# Fitting a minibinder to a Clostridium transposase family protein

A surface that combines oily side chains with a stretch of polypeptide backbone poses a double problem. A partner must cover the nonpolar groups closely while replacing the hydrogen bonds that backbone amides otherwise make with water. The target here, a transposase family protein from Clostridium, offered such a site to a 94-residue minibinder.

Target sequence: MPLDFNFIENLIGLQDIKVRSLNVNNGVVEIYAESKTHSAICPKCNKTTYKVHDHREQSYEHLPIWNKVTIIHLKICRYVCECDLNHPFDETFCFIRKYQPHTIPFEKFVFKLTCKKHYKECG

Starting binder sequence: QKYKSPQEFFGDFIEKLRENFGSPEGKAYLVPTKNGSIFIIVSKDSVNIFAGEPEELLKKYKVTASPEEIEKLKKFMEEMVEEFERFKKELEKQ

Folding the sequences together gives this model.
Amino acid sequence: MPLDFNFIENLIGLQDIKVRSLNVNNGVVEIYAESKTHSAICPKCNKTTYKVHDHREQSYEHLPIWNKVTIIHLKICRYVCECDLNHPFDETFCFIRKYQPHTIPFEKFVFKLTCKKHYKECG
Amino acid sequence: QKYKSPQEFFGDFIEKLRENFGSPEGKAYLVPTKNGSIFIIVSKDSVNIFAGEPEELLKKYKVTASPEEIEKLKKFMEEMVEEFERFKKELEKQ
């Protein structure tokens, strides 16, 4: 099925996200996504919480799809745990770093391109 | 083999959708699927696809495509699904 978002999720190659919408416009692919699990592990007590405090959207450039610039608009929730109701914490995603505008796969791709220009091998 | 990768198939699908179903102002379709509904807005320059419940989508957007245009889109999508399945089978043979 070409319009099944599972197909698009596989093209993106990022773990544990669900795509809600897709826009293709003027050479740019924009993907609106969120966590599949709707939960987070508390950093203080390591218990799982489902209690959402609030959410925000952040955007990240990812690897091109179909040779087009690809932007992931990610819904990021803050969760709160019963062990400390006064200190909400952000859910984390393995493919981004806080305060960075690119996904980790994008950063690795750029690093490999730079290394090809200056070295035969990059680690 | 017509496509070398799933990304080529996706690109061809999007281009054909824009070319055959797009309009200057955008035309809106609600297409039922096995797993829910897909709302599609197609213009000459863009394609927007949303998944969700039909009732929630219809609160925000209006379907502007005629029943005949929706039927044409459904047939096109069925043909693309069949082509995608053949492509997947060819990949498995390799």
């Amino acid at each position: 099925m070409p319009l099944d978002f599972n197909f698009i999720e596989n093209l993106i190659g990022l773990q544990d996200i669900k795509v809600r919408s897709l826009n293709v416009n003027n050479g740019v692919v924009e993907i609106y996504a969120e966590s599949k699990t709707h939960s987070a592990i508390c950093p203080k007590c390591n218990k799982t919480t489902y209690k959402v405090h609030d959410h925000r959207e952040q955007s990240y450039e990812h690897l091109p799809i179909w040779n087009k610039v690809t932007i992931i608009h990610l819904k990021i929730c803050r969760y709160v745990c019963e062990c400390d109701l006064n200190h909400p914490f952000d859910e984390t995603f393995c493919f981004i770093r806080k305060y960075q505008p690119h996904t980790i796969p994008f950063e690795k791709f750029v690093f490999k391109l730079t290394c090809k220009k200056h070295y035969k091998e990059c680690g | 083999q017509k496509y070398k990768s799933p990304q080529e198939f996706f690109g061809d699908f999007i281009e054909k959708l824009r070319e055959n179903f797009g309009s200057p102002e955008g035309k809106a379709y609600l297409v039922p699927t096995k797993n829910g509904s897909i709302f599609i807005i197609v213009s000459k320059d863009s394609v927007n696809i949303f998944a969700g419940e039909p009732e929630e989508l219809l609160k925000k957007y209006k379907v502007t495509a005629s029943p005949e245009e929706i039927e044409k889109l459904k047939k096109f999508m069925e043909e693309m699904v069949e082509e995608f399945e053949r492509f997947k089978k060819e990949l498995e043979k390799q």

In the starting design, the binder's third strand paired with target Arg20, Leu22 and Val24. Its first helix lay against a nonpolar patch that included target Phe7, Leu11 and Trp66, and its third helix met the target's N-terminal segment. All structures and rankings here were computed by prediction, and none was measured in a laboratory. Each step made one or two substitutions in the binder and was compared with the parent, the best design up to that point.

## 1. Ile49Asn

Ile49Asn ranked far lower than the parent. Binder Ile49, in the third strand, had touched target Phe5 and Leu22 and formed a backbone hydrogen bond with Leu22. The variant could not be placed reliably on the target, probably because a polar amide suited this oily position poorly.

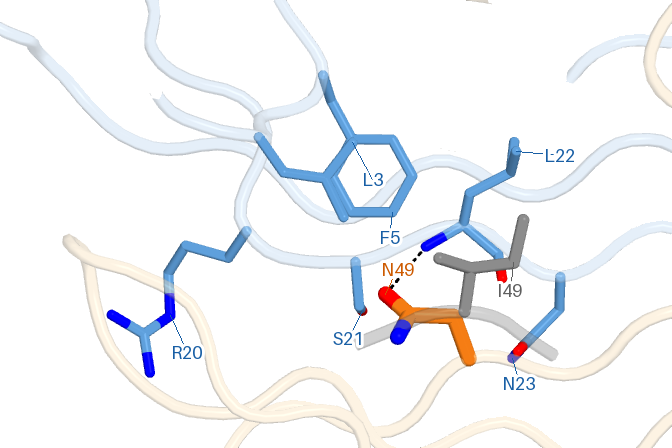
Ile49Asn near target Phe5 and Leu22, with the old side chain gray, the new one orange and target residues blue. Each close-up shows one of several predicted models, with close polar atoms joined by dashes; only those that persist from model to model count as bonds in the text.

## 2. Glu15Tyr

With Glu15Tyr, the design ranked lower. Both side chains leaned on target Trp66 from the first helix, so the aromatic ring found no new partner. Small gains and losses elsewhere did not clearly explain the decline.

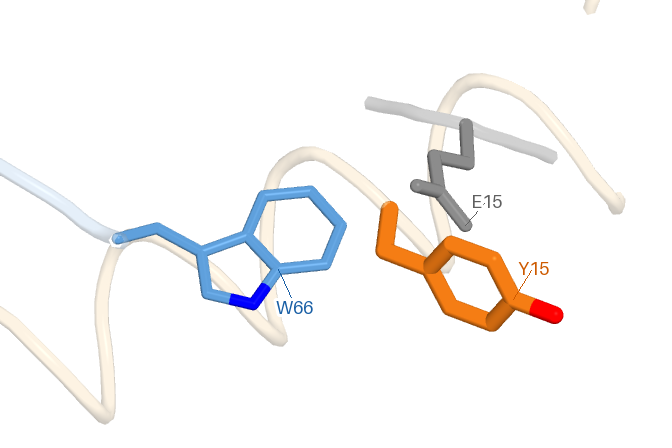
Glu15Tyr beside target Trp66.

## 3. Phe84Ile

Phe84Ile also ranked lower. In the third helix, binder Phe84 had rested against target Phe7, whereas isoleucine made no lasting contact. The shorter, branched side chain apparently could not replace the reach and flat face of the ring.

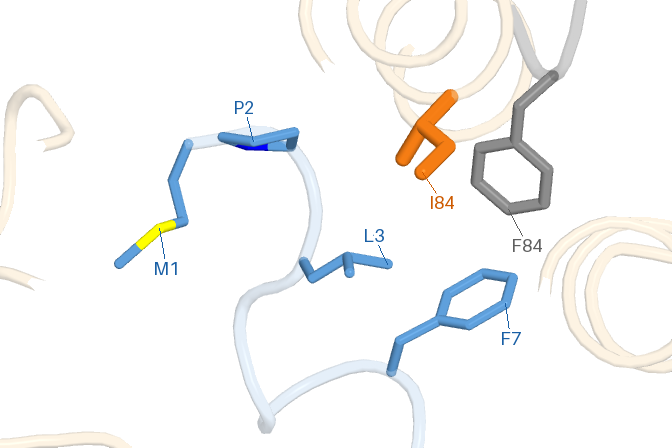
Phe84Ile with target Pro2, Leu3 and Phe7.

## 4. Val47Pro

The Val47Pro variant ranked far lower, and no dependable binding arrangement emerged. Binder Val47 had joined the third strand to target Val24 through a backbone hydrogen bond. Proline lacks an amide hydrogen and restricts the backbone, so it probably disrupted the pairing.

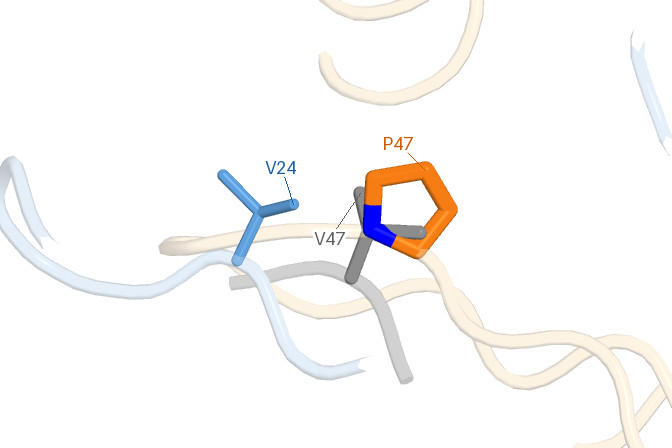
Val47Pro near target Val24, with the variant laid onto the parent's pose.

## 5. Gly11Asn

Gly11Asn ranked below the parent. Binder Gly11, in the first helix, had only grazed target Trp66. Asparagine made fuller contact, but the binder shifted and its Phe13 lost target Leu3, suggesting that the added bulk was awkward to accommodate.

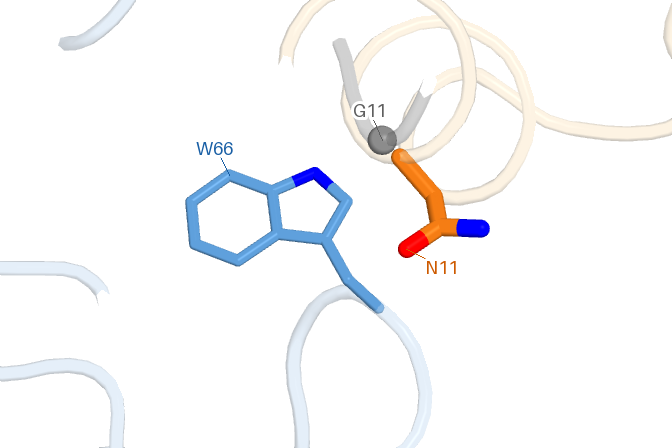
Gly11Asn beside target Trp66.

## 6. Met77Trp + Val81Ile

Met77Trp + Val81Ile left the ranking about unchanged and was not kept. In the third helix, binder Met77 had touched target Leu3, and binder Val81 had touched target Pro2. Neither larger replacement held a steady contact, so these particular contacts seemed to matter little in this parent.

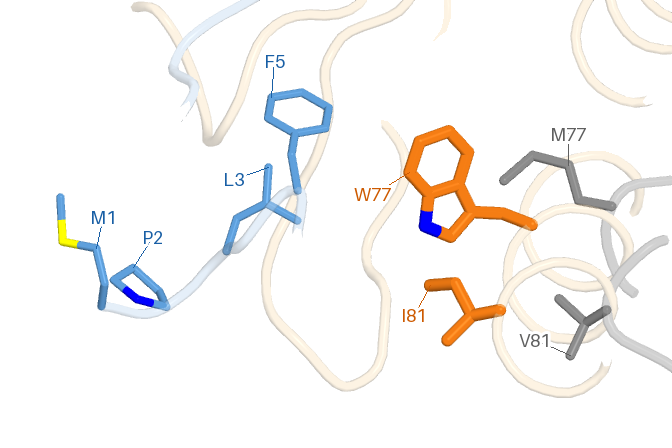
Met77Trp + Val81Ile near target Met1, Pro2, Leu3 and Phe5.

## 7. Ile14Val + Val47Ile

Together, Ile14Val + Val47Ile ranked lower. Binder Val14, in the first helix, still met target Val24 and Trp66, and binder Ile47 retained the backbone bond to Val24. However, the binder moved, and its Asn48 lost a hydrogen bond to target Asn23. Neither substitution could be singled out as the cause.

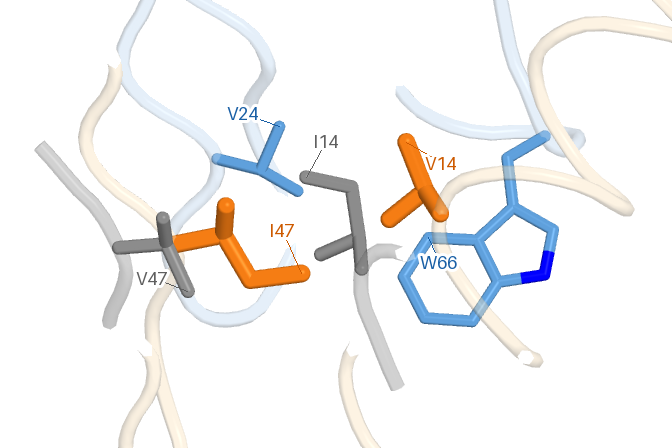
Ile14Val + Val47Ile with target Val24 and Trp66.

## 8. Val81Ile

Val81Ile alone ranked level with the parent, which was retained. The additional carbon let the binder's side chain reach target Met1 as well as Pro2. Chain ends are often mobile, which may be why this contact brought no benefit.

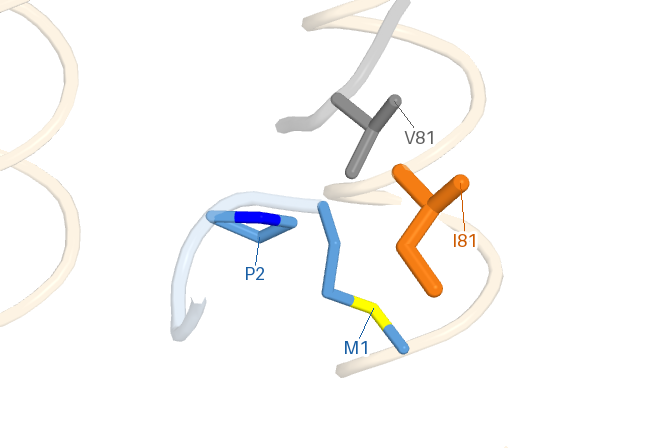
Val81Ile beside target Met1 and Pro2.

## 9. Gly11Phe

Gly11Phe ranked lower. Where binder Gly11 had scarcely met the target, the ring reached target Val24, Val29, Ile65, Trp66 and Lys68. A broader footprint was thus no guarantee of a better design. As with asparagine, the side chain may have been too large for the space beside Trp66.

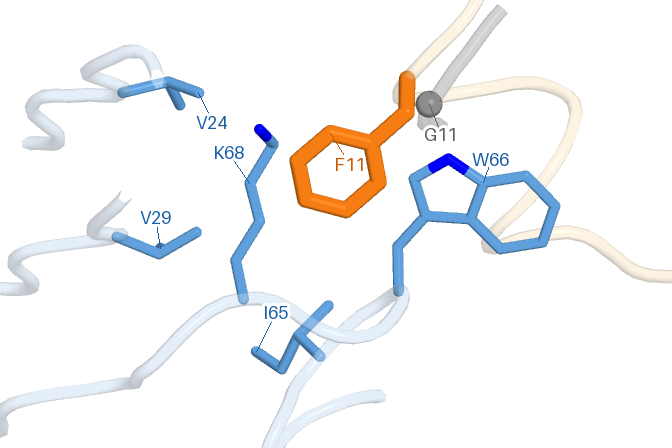
Gly11Phe among target Val24, Val29, Ile65, Trp66 and Lys68.

## 10. Ala51Leu

Ala51Leu ranked higher and became the parent. Binder Leu51, in the third strand, preserved alanine's contact with target Phe5 and its backbone bond to target Arg20, while extending to target Ile8 and Val19. The binder settled differently, bringing its Phe9 and Phe13 against target Leu11. Leucine probably filled nonpolar space that a methyl group had left open.

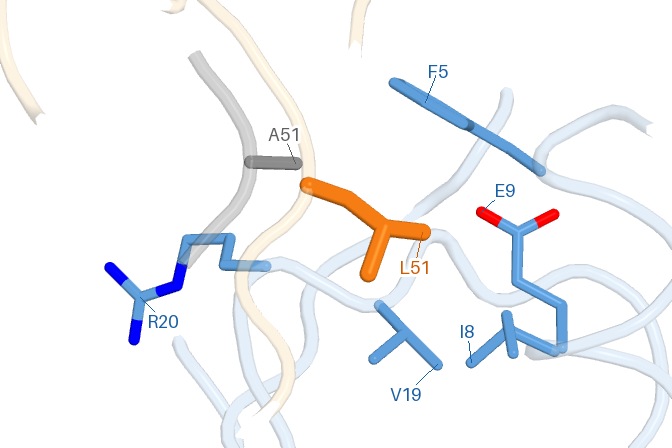
Ala51Leu with target Phe5, Ile8, Val19 and Arg20.

## 11. Phe10Ile + Asn35Asp

Phe10Ile + Asn35Asp ranked higher, and both substitutions were carried forward. In the first helix, binder Phe10 had met target Leu11, Leu22, Val29 and Ile65; isoleucine kept Leu11 and otherwise turned to Phe7 and Trp66. Binder loop residue 35 gave up target Phe5 and placed a negative charge near target Asp4. Since like charges repel, repacking at position 10 was the more plausible benefit, although it was not tested alone.

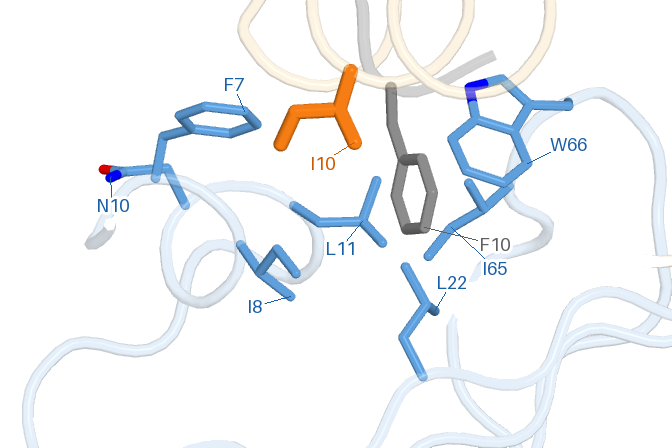
Phe10Ile among target Phe7, Leu11, Leu22, Ile65 and Trp66.

## 12. Ile10Leu

Ile10Leu made little difference to the ranking, and isoleucine stayed. Binder Leu10 retained target Leu11 but exchanged Phe7 and Trp66 for Leu22 and Ile65. The patch appeared to accept either aliphatic shape.

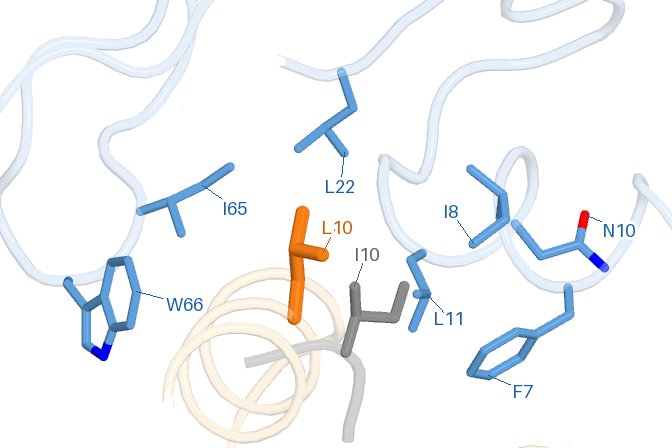
Ile10Leu with target Phe7, Leu11, Leu22, Ile65 and Trp66.

## 13. Lys34Arg + Ile49Val

The ranking was lower for Lys34Arg + Ile49Val. In the binder's loop, Arg34 preserved lysine's backbone bond to target Leu3 and its salt bridge to target Asp4. Binder Val49 kept the backbone bond to target Leu22 but lost side-chain contact with it. Reduced nonpolar cover would agree with step 1, though arginine could also have been responsible.

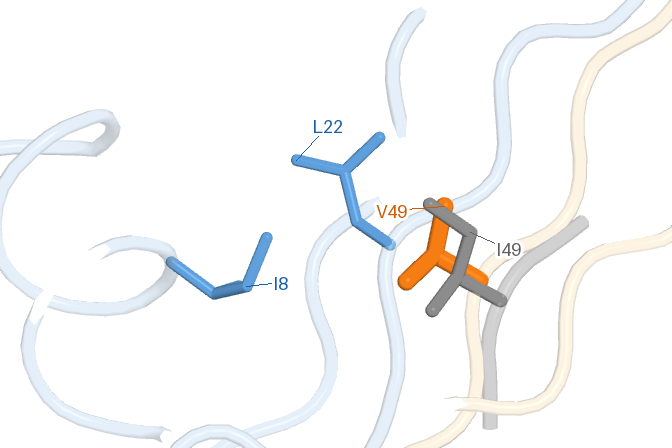
Ile49Val near target Ile8 and Leu22.

## 14. Gly11Ser

Gly11Ser ranked about even with the parent and was not adopted. Unlike glycine, binder Ser11 lay against target Trp66 and hydrogen-bonded to its backbone, while binder Ile49 lost side-chain contact with target Leu22. Serine's small size may explain why it was tolerated, although asparagine and phenylalanine had been tried in an earlier parent.

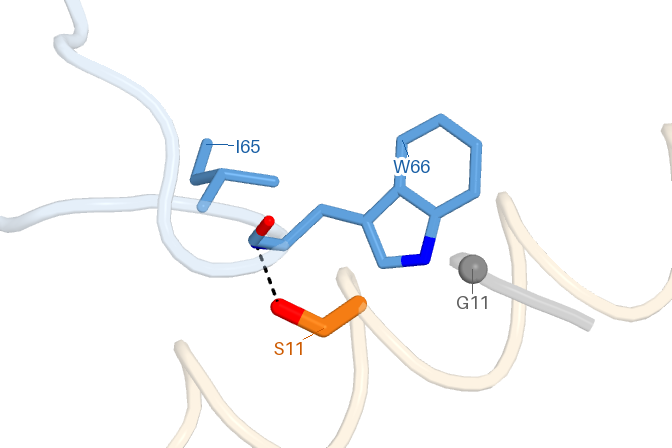
Gly11Ser beside target Ile65 and Trp66.

## 15. Asp45Asn

Asp45Asn ranked higher, giving a new parent. Binder Asp45, in the loop before the third strand, had only brushed target Val24, Asn25 and Asn26. Asparagine settled against Asn26, while binder Gln7 gained contact with target Ile65 and Trp66, and binder Met80 with target Phe7. A neutral amide is less costly to withdraw from water than a carboxylate, which may have allowed the closer approach.

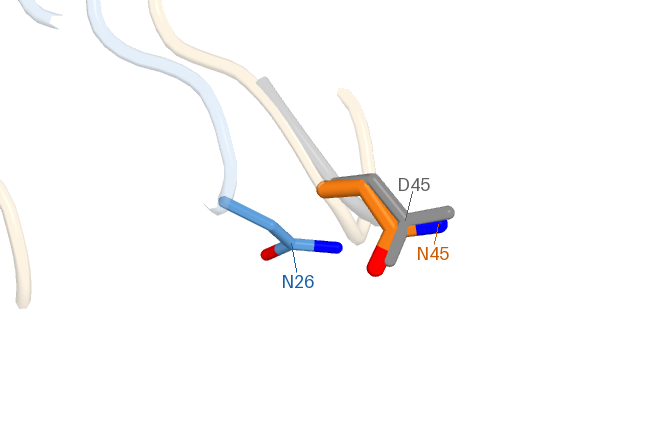
Asp45Asn beside target Asn26.

## 16. Gln7Glu + Val81Ala

Gln7Glu + Val81Ala ranked lower. Binder Gln7, in the first helix, had contacted target Leu11, Ile65 and Trp66, with a backbone hydrogen bond to Trp66; glutamate merely skimmed the latter two. Binder Val81, by now against target Phe5 and Phe7, lost both on shrinking to alanine. Either loss could have contributed.

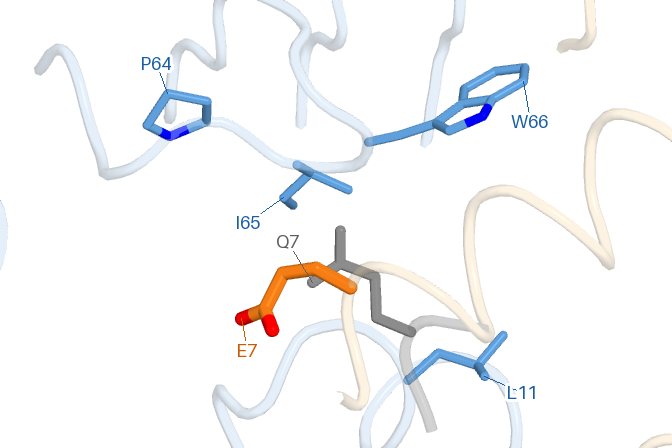
Gln7Glu with target Leu11, Pro64, Ile65 and Trp66.

## 17. Gln7Glu

On its own, Gln7Glu still ranked lower, so the decline did not require Val81Ala. Binder Glu7 kept target Leu11 and Trp66 and added a hydrogen bond to the Trp66 backbone, but it lost Ile65 and the binder shifted. The penalty for putting a charge against nonpolar groups probably outweighed the new bond.

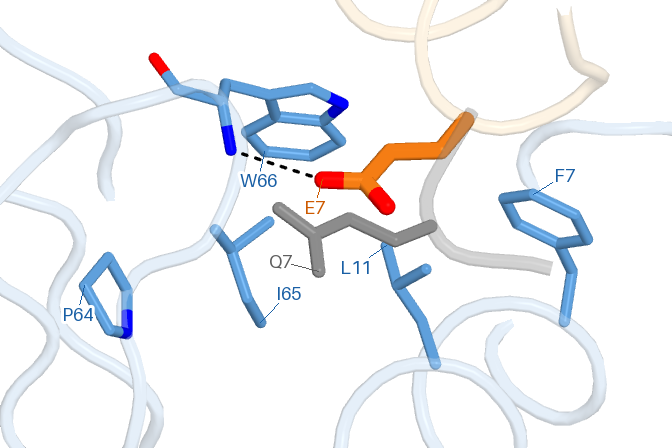
Gln7Glu near target Phe7, Leu11, Ile65 and Trp66.

## 18. Asn48Arg

Asn48Arg ranked far lower. Both side chains touched target Asn23 from the third strand, so the local contact did not explain the size of the drop. The binder shifted, however, and its Gln7 lost target Leu11 and the backbone bond to target Trp66. The long, charged side chain may have unsettled the interface well beyond the strand.

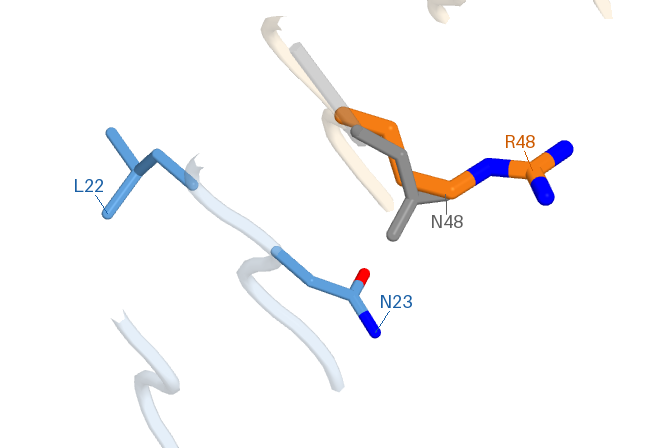
Asn48Arg beside target Leu22 and Asn23.

## 19. Ile10Phe + Arg18Ala

Ile10Phe + Arg18Ala ranked below the parent. Binder Ile10 had spanned target Phe7, Ile8, Asn10, Leu11 and Trp66, whereas phenylalanine met Leu11, Leu22 and Ile65. Position 18, also in the binder's first helix, had no persistent target contact in either form. Leucine had met the same partners as this ring without penalty, so aromatic bulk may have been the difficulty, but an indirect effect of Arg18Ala remained possible.

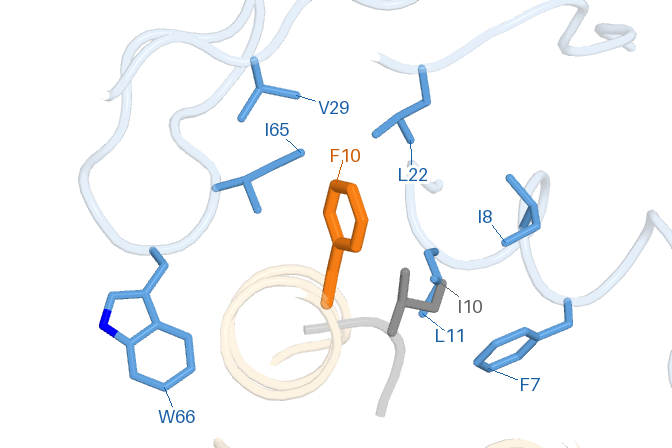
Ile10Phe among target Phe7, Ile8, Leu11, Leu22, Ile65 and Trp66.

## What the predictions favored at this site

The best design was the parent established in step 15, carrying Phe10Ile + Asn35Asp + Asp45Asn + Ala51Leu. It ranked far higher than the starting design, and its interface was predicted with confidence.

Final binder sequence: QKYKSPQEFIGDFIEKLRENFGSPEGKAYLVPTKDGSIFIIVSKNSVNIFLGEPEELLKKYKVTASPEEIEKLKKFMEEMVEEFERFKKELEKQ

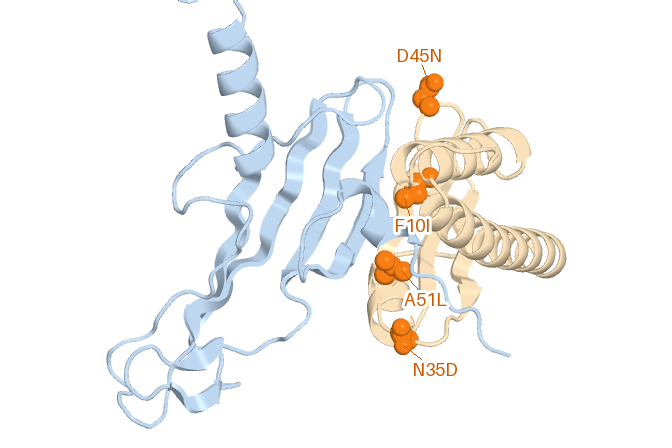
The whole final complex, with the target pale blue, the binder pale orange and side chains that differed from the start shown as orange spheres.

The predictions favored intact backbone pairing between binder positions 47, 49 and 51 and target Val24, Leu22 and Arg20. Along this binder strand, they preferred valine at 47, isoleucine at 49 and a leucine at 51 that could reach nearby nonpolar groups. Proline at 47, asparagine at 49 and arginine at 48 were the changes most to be avoided.

Against the target's Phe7, Leu11, Ile65 and Trp66, fit counted for more than size. Isoleucine or leucine suited binder position 10, and phenylalanine did better than isoleucine at 84. Position 11 accepted glycine or serine but not the larger residues tried, and tyrosine was unfavorable at 15.

At the margins, neutral amides were preferred to carboxylates at binder position 7, beside target Trp66, and at 45, beside target Asn26. The acid at binder position 35 was never shown to help by itself. Overall, the predictions favored a paired strand supported by well-fitted nonpolar side chains, with compact, uncharged amides at positions 7, 45 and 48.